# Editing a minibinder against an Actinomycetes methyltransferase-domain protein

The target was the methylated-DNA-[protein]-cysteine S-methyltransferase DNA binding domain-containing protein from Actinomycetes.

Target sequence: MPSAEFVEAVLDVVERIPAGRVMTYGDVGIAIGSEAPRAVGRVMALYGHAVPWWRVVPASGLPPQGHARLAHPHYVEEGTPLRHVESPERYRIALSTARLPYTHEIYAKIAL

Starting minibinder: SPEATRRNGRQAVRAFLRARDAFAARLRRLGLARDPRALRRFQEFVDESEALFRAGPPDALERAQEIIRRYD

In silico complex, binder last:
Amino acid sequence: MPSAEFVEAVLDVVERIPAGRVMTYGDVGIAIGSEAPRAVGRVMALYGHAVPWWRVVPASGLPPQGHARLAHPHYVEEGTPLRHVESPERYRIALSTARLPYTHEIYAKIAL
Amino acid sequence: SPEATRRNGRQAVRAFLRARDAFAARLRRLGLARDPRALRRFQEFVDESEALFRAGPPDALERAQEIIRRYD
């Protein structure tokens, strides 16, 4: 069971991701000072409905597993850069442009 | 609105986490932290709450509070 502190830290970061940008599960872990991307993924699987869950994606650039169709309208609405778009169920996030850079204030806590 | 639903969900998660920690603290205080029946009841509370959060209903806070009351 992840601690209340860890859960809140993950959800607080995700709420702060700007529309049109994404972070990977690993990036969220970096922002909260943790090296536990699997634990971040578990928090998202349980509590993702409470936050803009589509803004957290695998490092592969695929949409959140099993939720490509549900996430797609959010990406279109927010102007999130996509690539290899074949359908609302089959596309990738253009991580090179969509990924929030480590210079963003969301990372300020970790003193990169 | 979608944002109001998400805010309600965040409040539900906070309520659950507080109640979970309070439940665990109560078991320790009563010397029940290793009692099989108490641990089963605790697990049932967690399982029911997690099913609620996986569903993500717009009234998640009210639903979470109902669960919390049943296990109080």

All structures and binding effects described here were computed, and none was measured in the lab.

## R6Y/R14Y

The R6Y/R14Y variant was predicted to perform far worse against the target than the starting design. On the binder's first helix, R6 had rested against target A50, V51 and P52, while R14 had formed a salt bridge with target E8. With both tyrosines present, the binder could not be placed reliably. Losing positive charge near an acidic patch may have hurt, but neither replacement could be blamed individually.

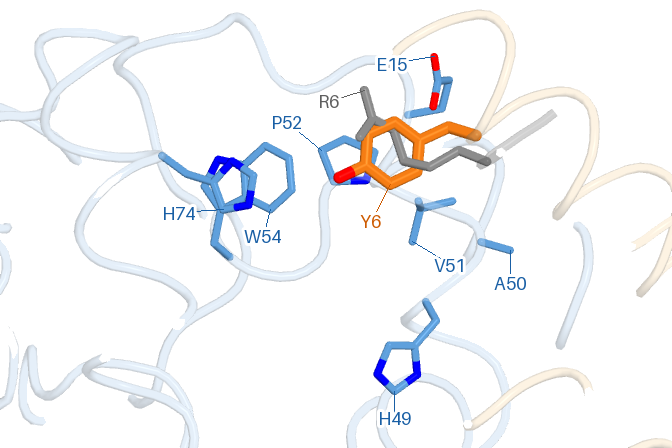
R6Y, with the old side chain in gray, the new one in orange, and target residues including A50, V51, P52 and W54 in blue. Dashes in these pictures mark polar contacts in a single prediction; the description keeps to bonds found in a majority of the models.

## E50F

In the modelling, the E50F form also did far worse than the start. Binder E50, on the second helix, had leaned against target L46. Phenylalanine might seem a natural partner for leucine, yet no convincing bound arrangement emerged, perhaps because the rigid ring did not fit there.

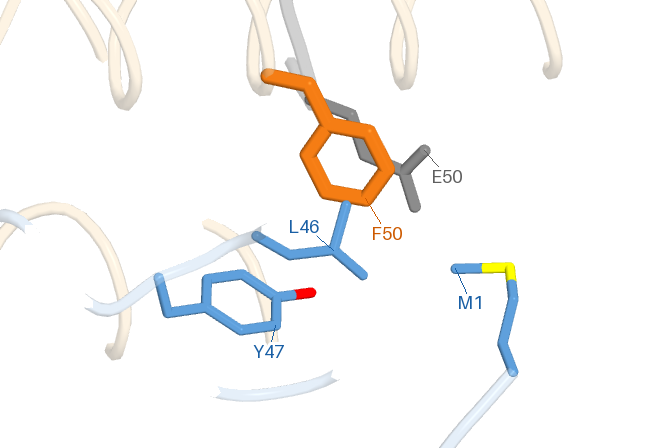
E50F beside target M1, L46 and Y47.

## G56Q

G56Q was predicted to make a much poorer binder. Glycine in this binder loop had only grazed target H49. Glutamine made fuller contact, and binder F16 settled against target Y47, but binder R6, R10 and E50 lost touch with target P52, A50 and L46, respectively. The added side chain may have shifted how the binder sat.

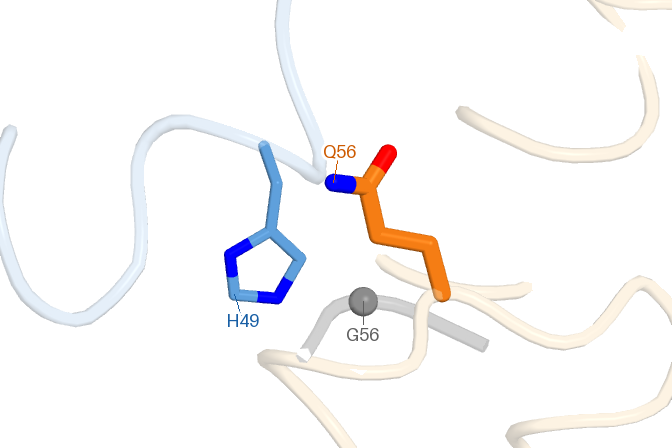
G56Q beside target H49.

## R20V/D21W

Given R20V/D21W, the variant was expected to fall far short of the starting design. On the first helix, R20 had lain against target M1 and hydrogen-bonded to the backbone of target P2, while D21 had brushed target A4. Valine's side chain cannot form that bond, and tryptophan adds considerable bulk, but the modelled complex was too uncertain to show which mattered.

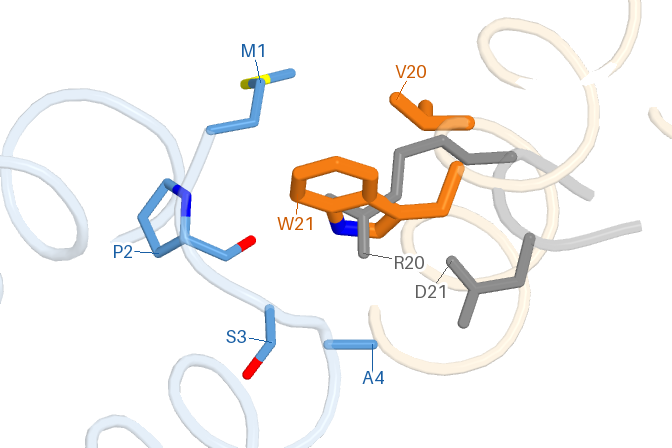
R20V/D21W near target M1, P2, S3 and A4.

## D21N/F53M

The D21N/F53M variant performed far worse in the predictions than the start, with no dependable binding position. Binder D21 had been marginal at target A4, whereas F53, on the second helix, had pressed against target Y47. Losing that aromatic pairing was a plausible cause, although the replacements were not tested separately.

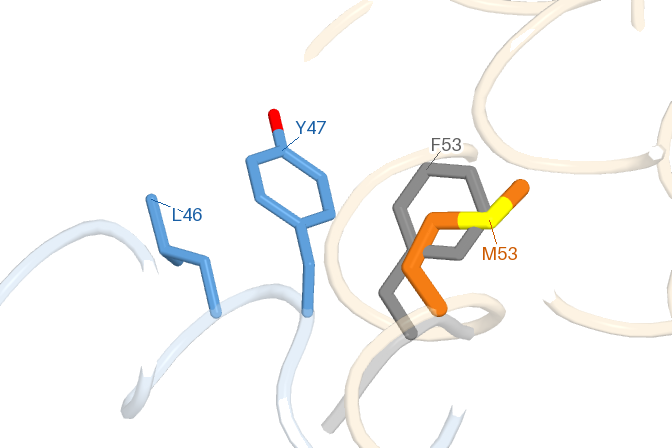
F53M beside target L46 and Y47.

## G56Y

Computed binding for the G56Y form was far worse than for the start. Where glycine had skimmed target H49, tyrosine lay against it and hydrogen-bonded to its backbone. However, binder R54 lost its own backbone hydrogen bond to H49 and its contact with target L46, and binder R6 left target P52. As with glutamine, a local gain came with losses elsewhere, suggesting that this loop needed glycine's small size or flexibility.

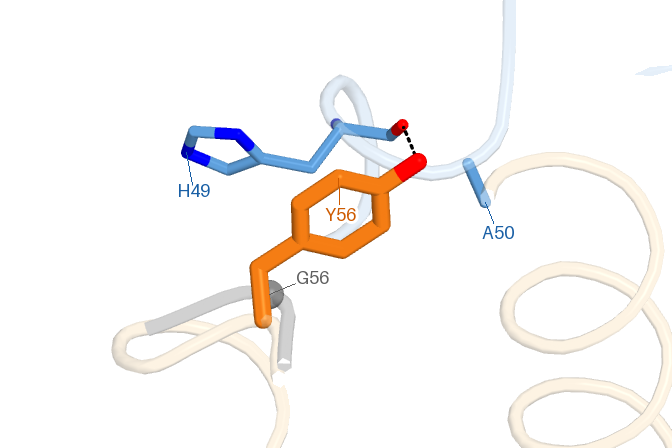
G56Y beside target H49 and A50.

## R20L

R20L was predicted to leave the design a poorer binder, so the starting sequence remained the current lead. Leucine scarcely reached target M1 and gave up the hydrogen bond to the backbone of target P2. A new contact between binder R6 and target W54 did not compensate. Arginine's length and polar tip seemed better suited to this end of the target chain.

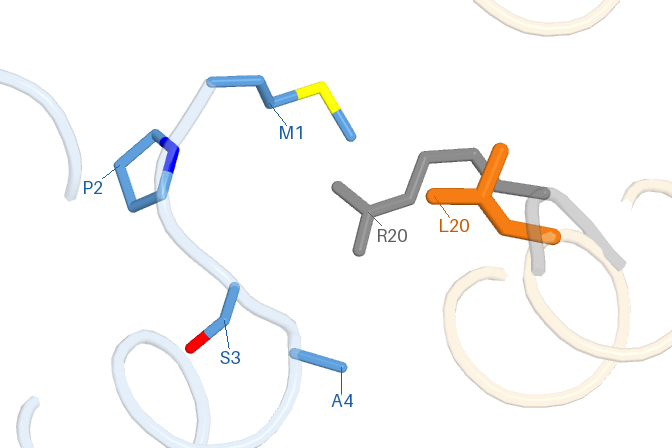
R20L near target M1, P2, S3 and A4.

## F16Y

With F16Y, the variant was expected to surpass the starting design in binding, and it became the current lead. Phenylalanine on the first helix had made only glancing contact with target Y47, whereas tyrosine nestled against it. The replacement kept the aromatic ring and added a hydroxyl, whose extra reach may have improved the fit.

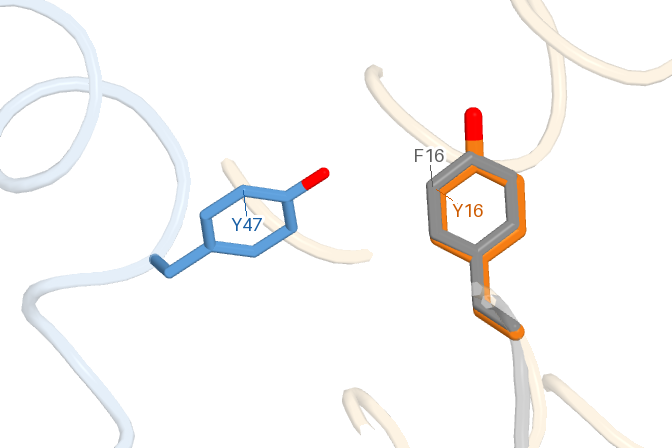
F16Y beside target Y47.

## E66R

Built on F16Y, the E66R variant performed about on par with the current lead in the predictions and was not kept. Neither side chain at this third-helix position made lasting contact with the target, which probably explained why even a charge reversal mattered little.

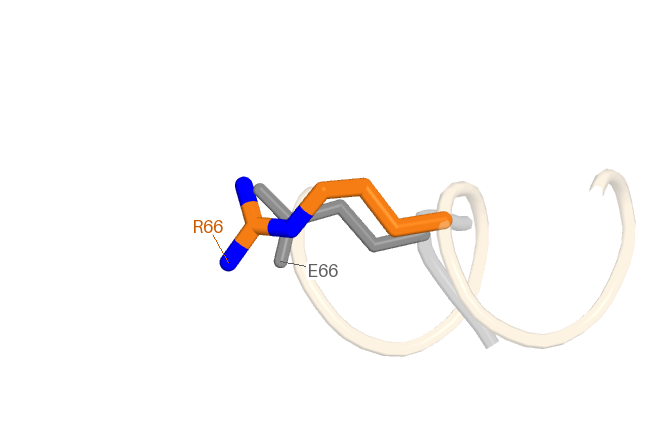
E66R, with no target residue close enough to be drawn.

## R14H

The R14H form was modelled as binding about as well as the current lead, which stayed in place. The salt bridge from binder R14 to target E8 gave way to a hydrogen bond from histidine. A polar contact appeared sufficient here, perhaps because binder R10 also paired with E8.

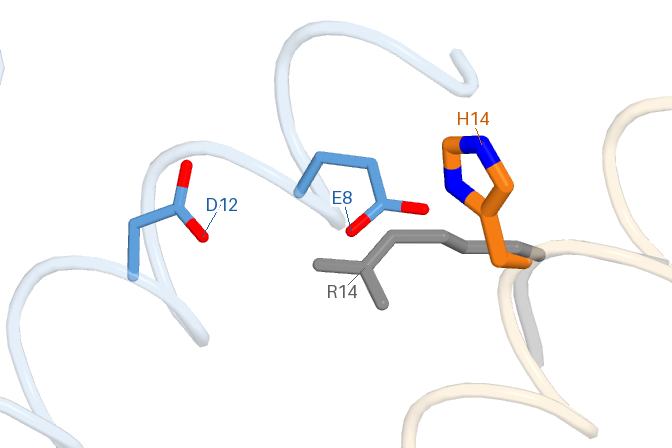
R14H near target E8 and D12.

## Y16H/A24P

Y16H/A24P was predicted to yield a poorer binder than the current lead. Histidine still met target Y47, and binder position 24 had no steady target contact before or after, but binder R10 no longer lay closely against target E15. Proline may have distorted the first helix, or the smaller histidine ring may have been a weaker partner for Y47.

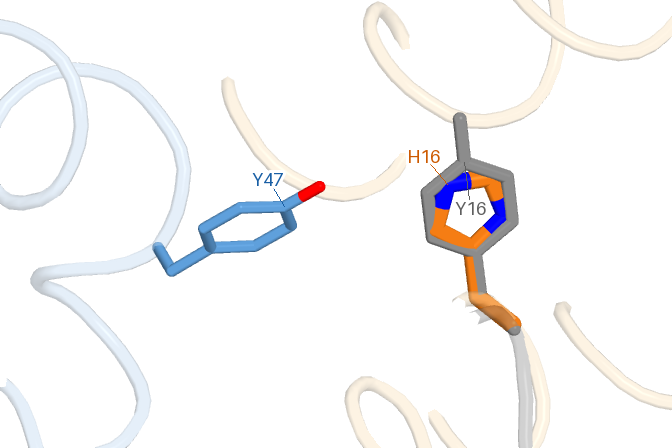
Y16H beside target Y47.

## P2E/E44R/E66R

Given P2E/E44R/E66R, the variant was expected to bind better than the current lead, and all three replacements were carried forward. At the start of the first helix, E2 lightly touched target H74, where proline had made no steady contact. Binder R44 and R66, on the second and third helices, remained off the interface, while R6 gained contact with target W54.

These small differences did not clearly explain the gain. E66R alone had changed little, and the W54 contact had also appeared with R20L, so no single change earned the credit.

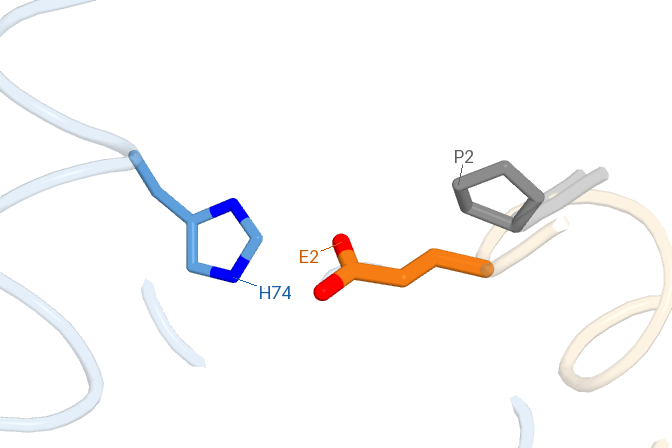
P2E near target H74.

## R63Q

The R63Q variant was predicted to perform roughly level with the new lead and was set aside. It removed a positive charge from the third helix, at a position where neither arginine nor glutamine engaged the target steadily.

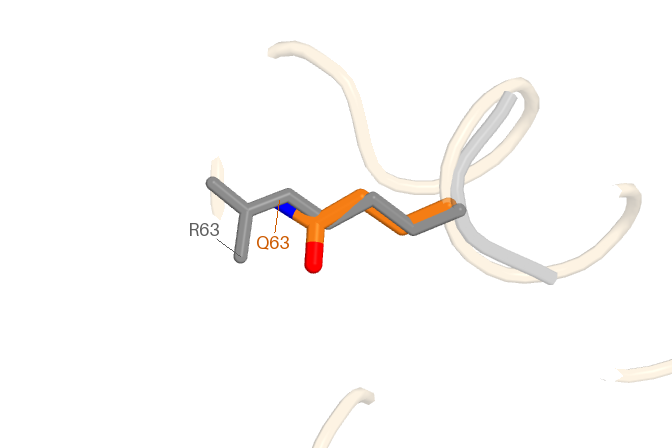
R63Q, with no target residue near enough to show.

## E50G

The E50G form fared far worse than the current lead in computed binding. Removing the side chain erased its contact with target L46, and glycine may also have loosened the second helix. Together with E50F, this suggested that the position tolerated neither a bulky ring nor an empty space.

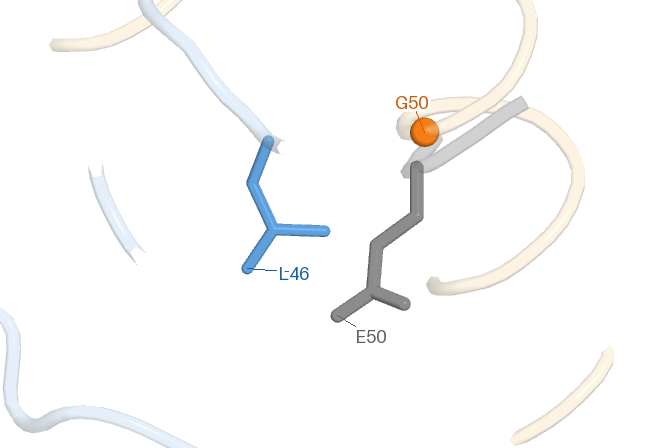
E50G beside target L46.

## R6F

R6F was predicted to leave binding essentially unchanged, and it was not adopted. Phenylalanine kept arginine's contacts with target A50, V51 and W54 and added P52. Meanwhile, binder R10 and L17 lost their close packing with target E15 and E8, respectively. The ring seemed acceptable on this largely nonpolar patch, with gains and losses perhaps cancelling.

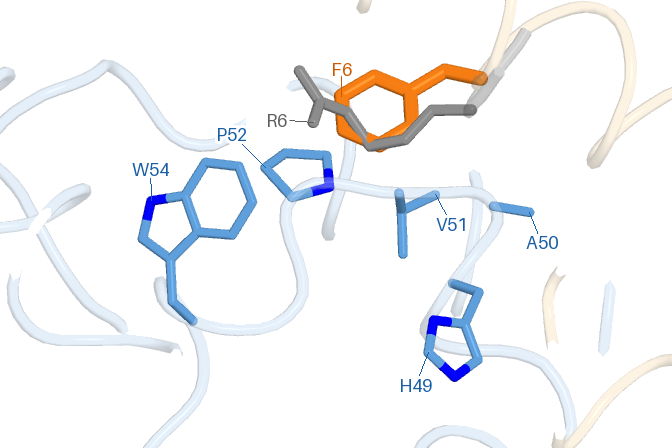
R6F among target H49, A50, V51, P52 and W54.

## L30S/L39Q

With L30S/L39Q, the variant was expected to outdo the current lead in binding, and both replacements were kept. They swapped leucines on the first and second helices for polar residues. Neither position held a steady target contact before or after, so the contacts did not explain the improvement.

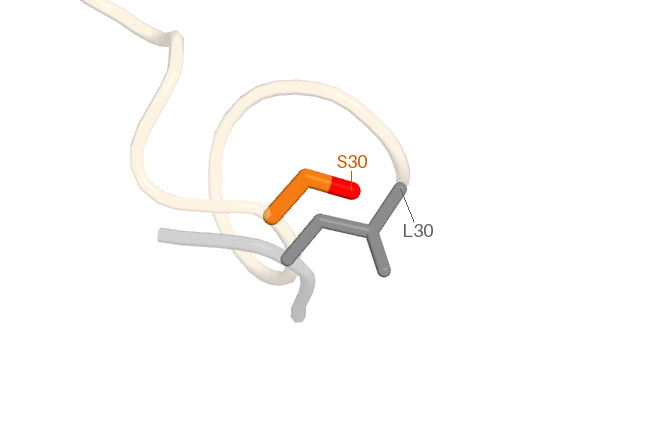
L30S, with no target residue close enough to appear.

## The final design

The best design overall carried P2E/F16Y/L30S/L39Q/E44R/E66R. It had a confidently modelled interface and was predicted to bind far better than the start.

Final sequence: SEEATRRNGRQAVRAYLRARDAFAARLRRSGLARDPRAQRRFQRFVDESEALFRAGPPDALERAQRIIRRYD

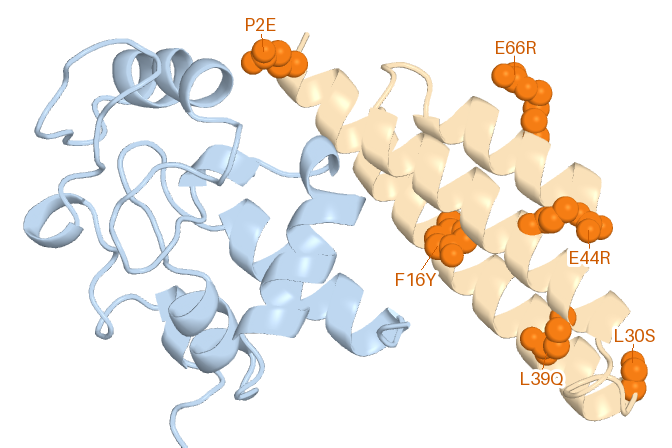
The whole final complex, with the target in pale blue, the binder in pale orange, and side chains that differ from the start as orange spheres.

## What this target wants from a binder

The predictions favored preserving the interface on the first two helices. On the first, positively charged R10 formed salt bridges with target E8, D12 and E15, while nonpolar L17 met target A4, V7 and E8. Binder position 20 did best with arginine, which reached target M1 and the backbone of P2. Binder position 6 accepted arginine or phenylalanine against target A50, V51 and W54, and position 14 accepted arginine or histidine.

Around target L46 and Y47, the favored arrangement was largely nonpolar and aromatic. Binder V13, Y16 and F53 gathered at Y47, with F16Y the only replacement that improved predicted binding on its own. On the second helix, E50, F53 and R54 covered target L46, R54 made a backbone hydrogen bond to target H49, and F42 touched target M1. The other gains came from grouped polar or charged replacements at or beyond the interface's edge, for unclear reasons.

The predictions argued against large side chains at binder G56, phenylalanine or glycine at E50, and leucine at R20, as well as the pairs R6Y/R14Y, R20V/D21W, D21N/F53M and Y16H/A24P. Overall, they favored adding a contact only where the existing ones survived.